# A nanobody against a Paramecium UBA domain protein, one replacement at a time

Let us begin with the surface that the binder covered: a mostly helical patch where leucines, isoleucines and a phenylalanine lay among polar and charged side chains. It belongs to the nascent polypeptide-associated complex subunit alpha-like UBA domain-containing protein of Paramecium, and our binder was a nanobody of 122 residues. Every structure and effect on binding here was computed, and none was measured in a laboratory.

Target sequence, possibly a single domain: MNQKIVMRNEDREVEGHATEQPVEIQQDTIKLNEAHIDLIVKEFDVDRFQATRWLKKNEGDLQKTIKWVINN

Starting nanobody: EVQLVESGGGLVQPGGSLTLSCAASGFDFELYIMAWYRQAPGKKRELVAGILIFASTEYADSVKGRFTISRDNAKNSVYLQMNSLRAEDTAVYYCAAIDLNALSFYAPPDYWGQGTLVTVSS

Predicted complex (target, then binder):
Amino acid sequence: MNQKIVMRNEDREVEGHATEQPVEIQQDTIKLNEAHIDLIVKEFDVDRFQATRWLKKNEGDLQKTIKWVINN
Amino acid sequence: EVQLVESGGGLVQPGGSLTLSCAASGFDFELYIMAWYRQAPGKKRELVAGILIFASTEYADSVKGRFTISRDNAKNSVYLQMNSLRAEDTAVYYCAAIDLNALSFYAPPDYWGQGTLVTVSS
Repeated sequence: MNQKIVMRNEDREVEGHATEQPVEIQQDTIKLNEAHIDLIVKEFDVDRFQATRWLKKNEGDLQKTIKWVINN
Repeated sequence: EVQLVESGGGLVQPGGSLTLSCAASGFDFELYIMAWYRQAPGKKRELVAGILIFASTEYADSVKGRFTISRDNAKNSVYLQMNSLRAEDTAVYYCAAIDLNALSFYAPPDYWGQGTLVTVSS
């Protein structure tokens, strides 16, 4: 019984040919540094949801985010 | 050009108080962790206190409860209030700036001041 890969996420075996939709879904997958989030939460007294939103707005760049927050 | 200019050092008796100031220019002050270091004769330079953008601070165990770091981002200045001074606090005190992206009070500073001497003696 060689079906340990049966729990393969079904999309793994579907080598799709979605030539019409080369999806670059980087917007929702912007990698955020947890230490940046923690710093913003602590220093600006906001929750993690808000800190995450601020960082995403600024391309995940800590210094850009801080300058933007301070100037608004 | 970056400048960190310390002031407020001098001679003070044990048990006394002193306030050090550091005026910063030439960089985005709010993007730096600010710190005070000290170096006594024959000793390694050591972190005394550090402060993030507004609130979070770090102190050497030897100064906790006696020293307070603060900063004024509008004046590009950082301060060290030193109370209950002891002979072992005698040192040259340095203002230092650490890039905030280092995310550590213990990362090597990018900028150093010239130092101001504090002497605690009767």

I number each chain sequentially, without an antibody scheme. In the starting model, the binder's CDR1 loop lay against target Q63, I66, K67 and I70. CDR2 gathered around target E43, while CDR3 reached target H36, L39, L62 and Q63. Each round made one replacement in the running best, which at first was this starting nanobody.

## 1. S56T

Binder S56, in CDR2, rested against target K42 and hydrogen-bonded to target E43 through both backbone and side chain. With S56T, predicted affinity was similar to that of the running best, so serine stayed. Threonine made the same contacts, presumably because it kept the hydroxyl.

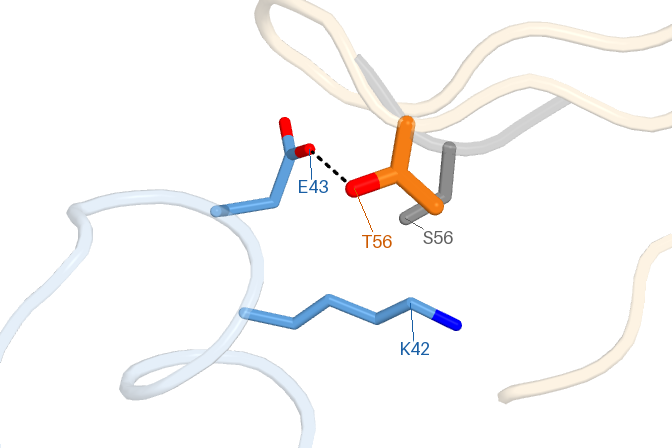
S56T beside target K42 and E43, with the old side chain gray, the new one orange and target residues blue. Each close-up shows one of several predicted models, with close polar atoms joined by dashes; the text counts only contacts that most of the models share.

## 2. L100I

In CDR3, binder L100 touched target L39 and L62. The L100I variant was predicted to bind better, and it became the running best. Isoleucine kept both partners and added target I66, while binder I53 picked up target F44. Branching closer to the backbone apparently suited this hydrophobic patch.

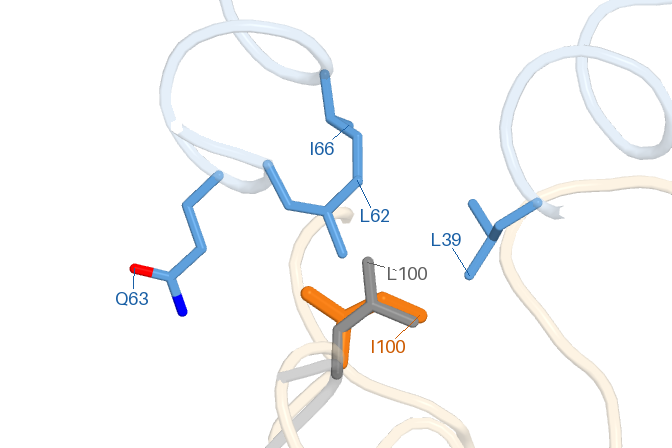
L100I with target L39, L62, Q63 and I66.

## 3. N101D

Next door, binder N101 leaned on target Q63. The modelled N101D complex held together less tightly than the running best and was set aside. Aspartate kept the contact and even added a hydrogen bond to Q63, although binder I53 lost target F44. Perhaps that bond could not repay the cost of partly burying a charge.

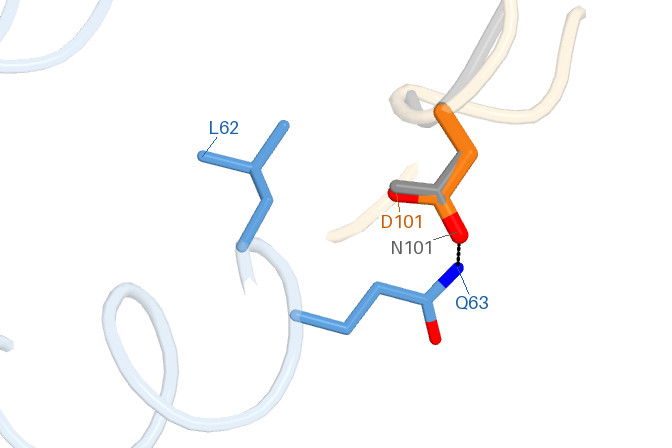
N101D with target L62 and Q63.

## 4. S56T

S56T came up again, now alongside I100, with the serine still touching target K42 and bonding to E43. Against the running best, it was predicted to leave binding about unchanged, and it was not kept. Threonine preserved the local contacts. Elsewhere, binder D28 settled against target K67 and binder I53 left target F44, with no evident net effect.

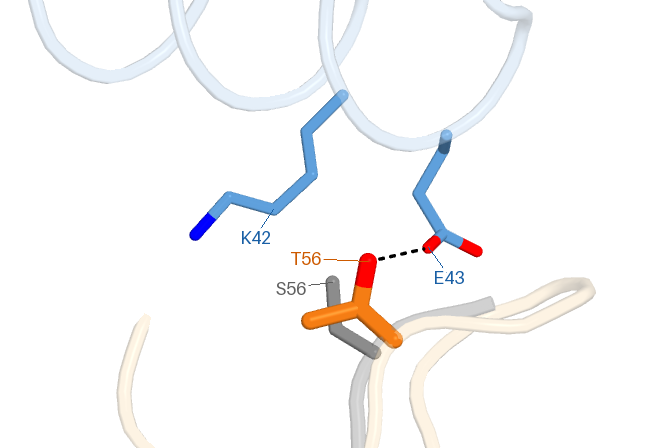
S56T with target K42 and E43.

## 5. N101Y

N101Y put an aromatic ring where the binder's asparagine met target Q63. The computed effect on binding was strongly negative, and asparagine stayed. The variant could not be placed reliably on the target, so I have no new contacts to describe. The ring may simply have been too large.

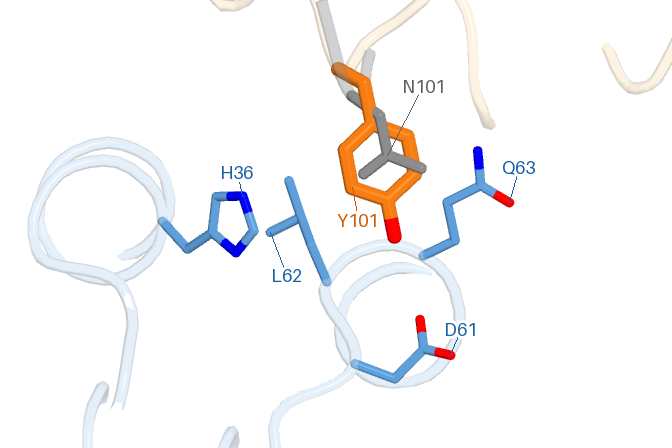
N101Y with target H36, D61, L62 and Q63.

## 6. L103W

Further along CDR3, binder L103 lay against target H36. In the prediction, L103W looked like a far worse binder than the running best and was dropped. No trustworthy arrangement of the complex emerged, so crowding by the bulky indole is only an inference.

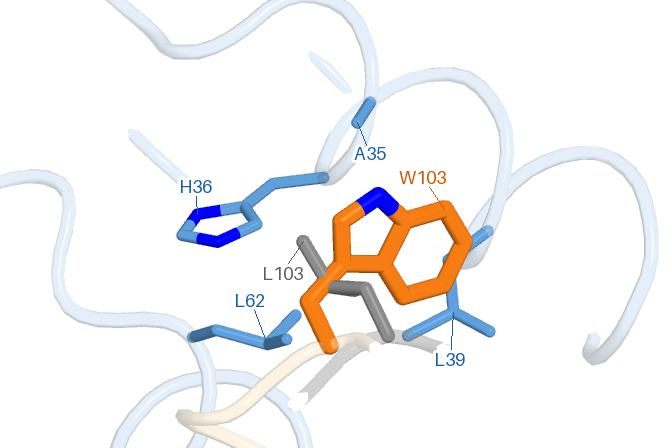
L103W with target A35, H36, L39 and L62.

## 7. F54N

Binder F54, in CDR2, contacted target E43, F44 and I70, and its backbone hydrogen-bonded to E43. Predicted affinity for F54N was far lower than for the running best, so phenylalanine remained. The binding geometry was again uncertain. A small polar amide probably could not replace the ring's broad nonpolar surface.

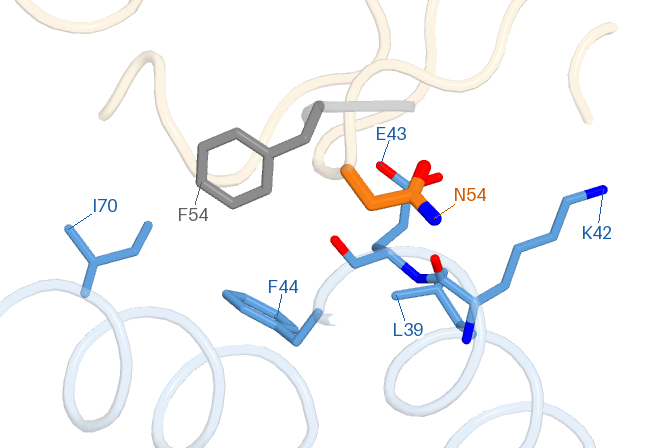
F54N laid onto the earlier design's pose, with target L39, K42, E43, F44 and I70.

## 8. N101T

We return to binder N101 and its contact with target Q63. The N101T variant was expected to bind about equally well, and the running best stood. Threonine also rested on Q63. Taken with aspartate and tyrosine, this suggested that the position accepted small, uncharged side chains.

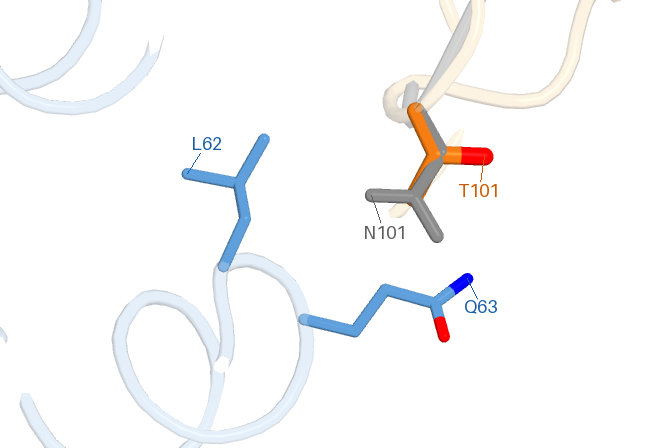
N101T with target L62 and Q63.

## 9. A55R

Binder A55, in CDR2, offered only a backbone hydrogen bond to target E43. The A55R complex was modelled as tighter than the running best and took its place. Arginine kept that bond and also lay against E43. Binder D28 gained packing with target K67 and binder I53 with E43, while binder F54 lost target F44 and I70. A long, positive side chain plausibly suited the acidic neighborhood of target E43 and D45.

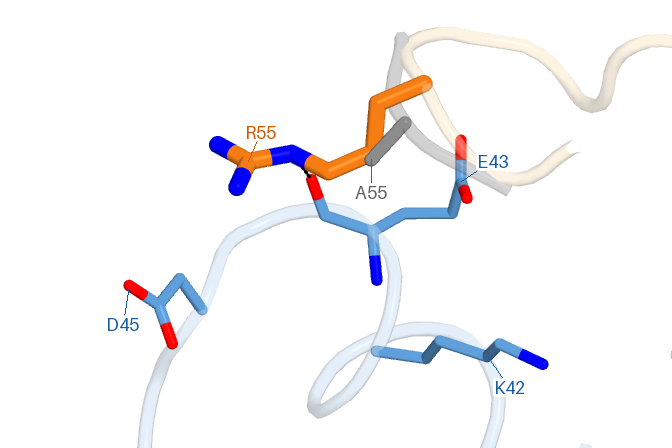
A55R with target K42, E43 and D45, the old binder laid onto the new pose.

## 10. L103N

L103N exchanged the binder leucine beside target H36 for a polar residue of similar size. Against the running best, it was predicted to make a poorer binder, and leucine stayed. Asparagine gave up H36 and hydrogen-bonded to the backbone of target A35, while binder F54 regained target F44 and I70. Those gains apparently did not make up for leucine's nonpolar contact.

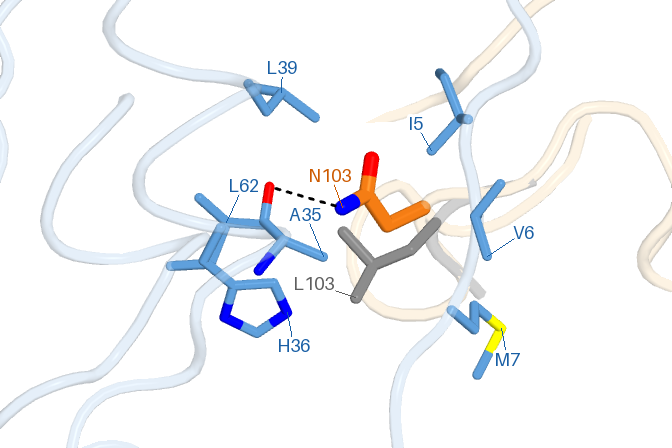
L103N with nearby target residues, including A35, H36, L39 and L62.

## 11. Y106G

Binder Y106, in CDR3, had no lasting contact with the target. The computed effect of Y106G on binding was neutral, and it was not carried forward. Glycine found no consistent partner either, which suggested that the ring contributed little to this interface.

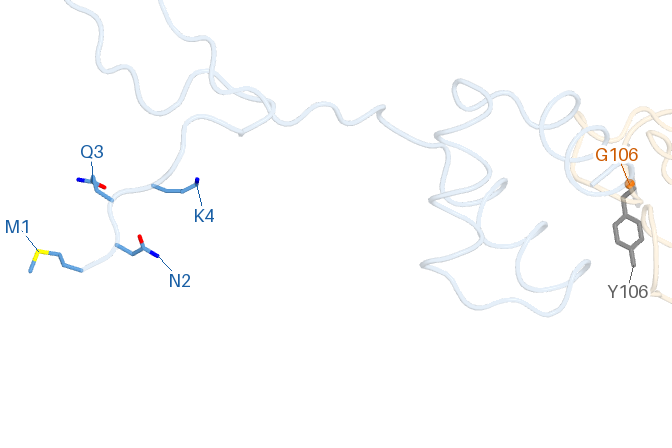
Y106G with target M1, N2, Q3 and K4.

## 12. L31Q

Over in CDR1, binder L31 nestled among target Q63, I66 and K67. The modelled L31Q variant looked like a worse binder than the running best and was set aside. Glutamine still touched Q63 and bonded to its backbone, but lost I66 and K67. Binder N101 also gained a hydrogen bond to Q63, and binder D28 stopped packing against K67. Here too, hydrogen bonds seemed a poor trade for nonpolar contact.

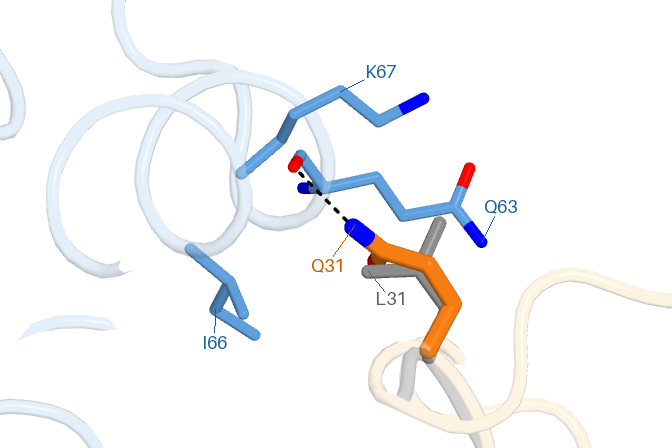
L31Q with target Q63, I66 and K67.

## 13. L103Y

L103Y brings us back to the binder leucine that touched target H36. Its predicted affinity was far below that of the running best, so it was not kept. The nanobody shifted on the target, and tyrosine met target A35 and L39 instead. Considering tryptophan and asparagine as well, I infer that this site called for both moderate size and nonpolar character.

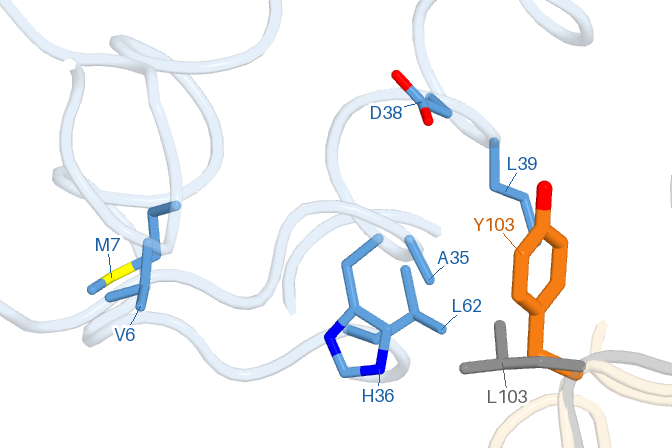
L103Y with nearby target residues, including A35, H36, D38 and L39.

## 14. L52V

In the running best, binder L52 of CDR2 touched target E43. The L52V variant was predicted to bind better and was carried forward. Valine still touched E43, while binder F54 recovered target F44 and binder I53 gave up its packing against E43. The shorter side chain may have let the loop settle differently, though its own contacts did not explain the gain.

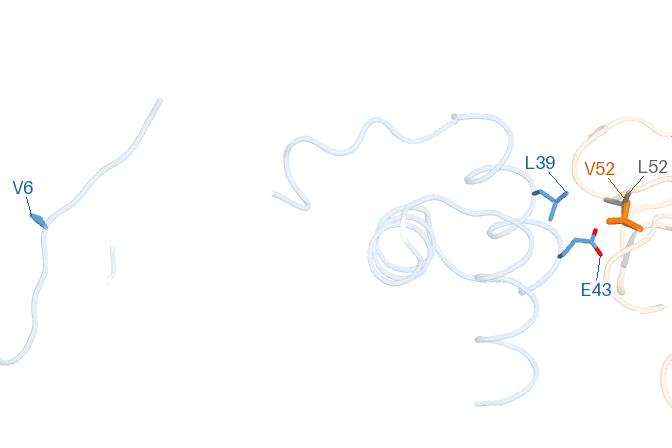
L52V with target V6, L39 and E43.

## 15. S56A

By now, binder S56 engaged only target E43, through backbone and side-chain hydrogen bonds. The S56A complex was computed to be about as tight as the running best, so serine stayed. Alanine kept the backbone bond and touched target K42, while binder I53 lost target F44. The hydroxyl that serine and threonine shared therefore seemed dispensable.

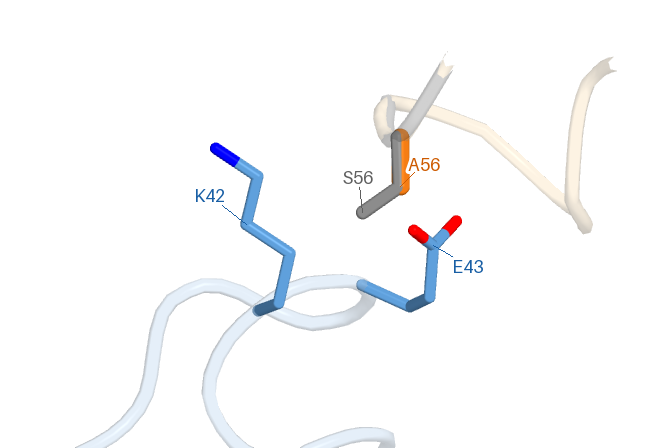
S56A with target K42 and E43, the old binder laid onto the new pose.

## 16. I100M

Binder I100 sat against target L39, L62 and I66. Compared with the running best, I100M was predicted to leave a poorer binder, and isoleucine was retained. Methionine reached only L39. Its flexible, unbranched chain probably filled the patch less well, and since leucine had also trailed isoleucine, shape appeared to matter beyond hydrophobicity alone.

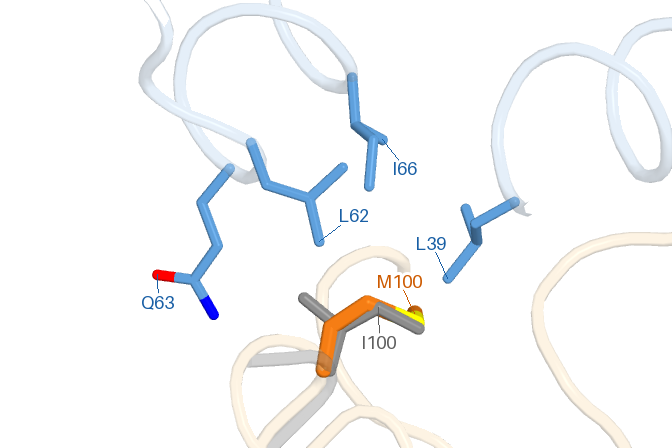
I100M with target L39, L62, Q63 and I66.

## The overall best and what this target wants

The best design carried L52V+A55R+L100I. It was predicted to bind far better than the start, and its interface was modelled with confidence.

Final nanobody: EVQLVESGGGLVQPGGSLTLSCAASGFDFELYIMAWYRQAPGKKRELVAGIVIFRSTEYADSVKGRFTISRDNAKNSVYLQMNSLRAEDTAVYYCAAIDINALSFYAPPDYWGQGTLVTVSS

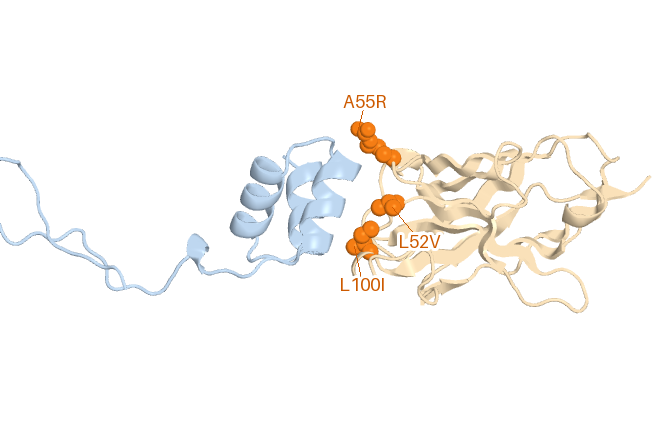
The whole final complex, with the target pale blue, the binder pale orange and the side chains of L52V+A55R+L100I as orange spheres.

So what did the predictions favor? On the hydrophobic surface, they favored branched, nonpolar binder side chains: isoleucine at 100 against target L39, L62 and I66, leucine at 31 against target Q63, I66 and K67, and leucine at 103 against target H36. Binder I53 and F54 covered target F44 and reached I66 and I70 respectively. Binder E30 touched target I70 and binder D99 bonded to target Q63, but like I53, these two were never varied.

Around target E43, the predictions favored backbone hydrogen bonds from binder positions 53 to 56, with a compact valine at 52 and arginine at 55. In the final model, that arginine also formed a salt bridge with target D45 and a hydrogen bond to the backbone of target K42. There was some freedom elsewhere in the binder, since 56 accepted serine, threonine or alanine, 101 accepted asparagine or threonine, and 106 could lose its ring.

The predictions argued against large aromatics at 101 and 103, a negative charge at 101, methionine at 100, and polar amides at 31, 54 and 103. If you take one thing away, let it be that on this target, well-fitted nonpolar contact counted for more in predicted binding than an extra hydrogen bond.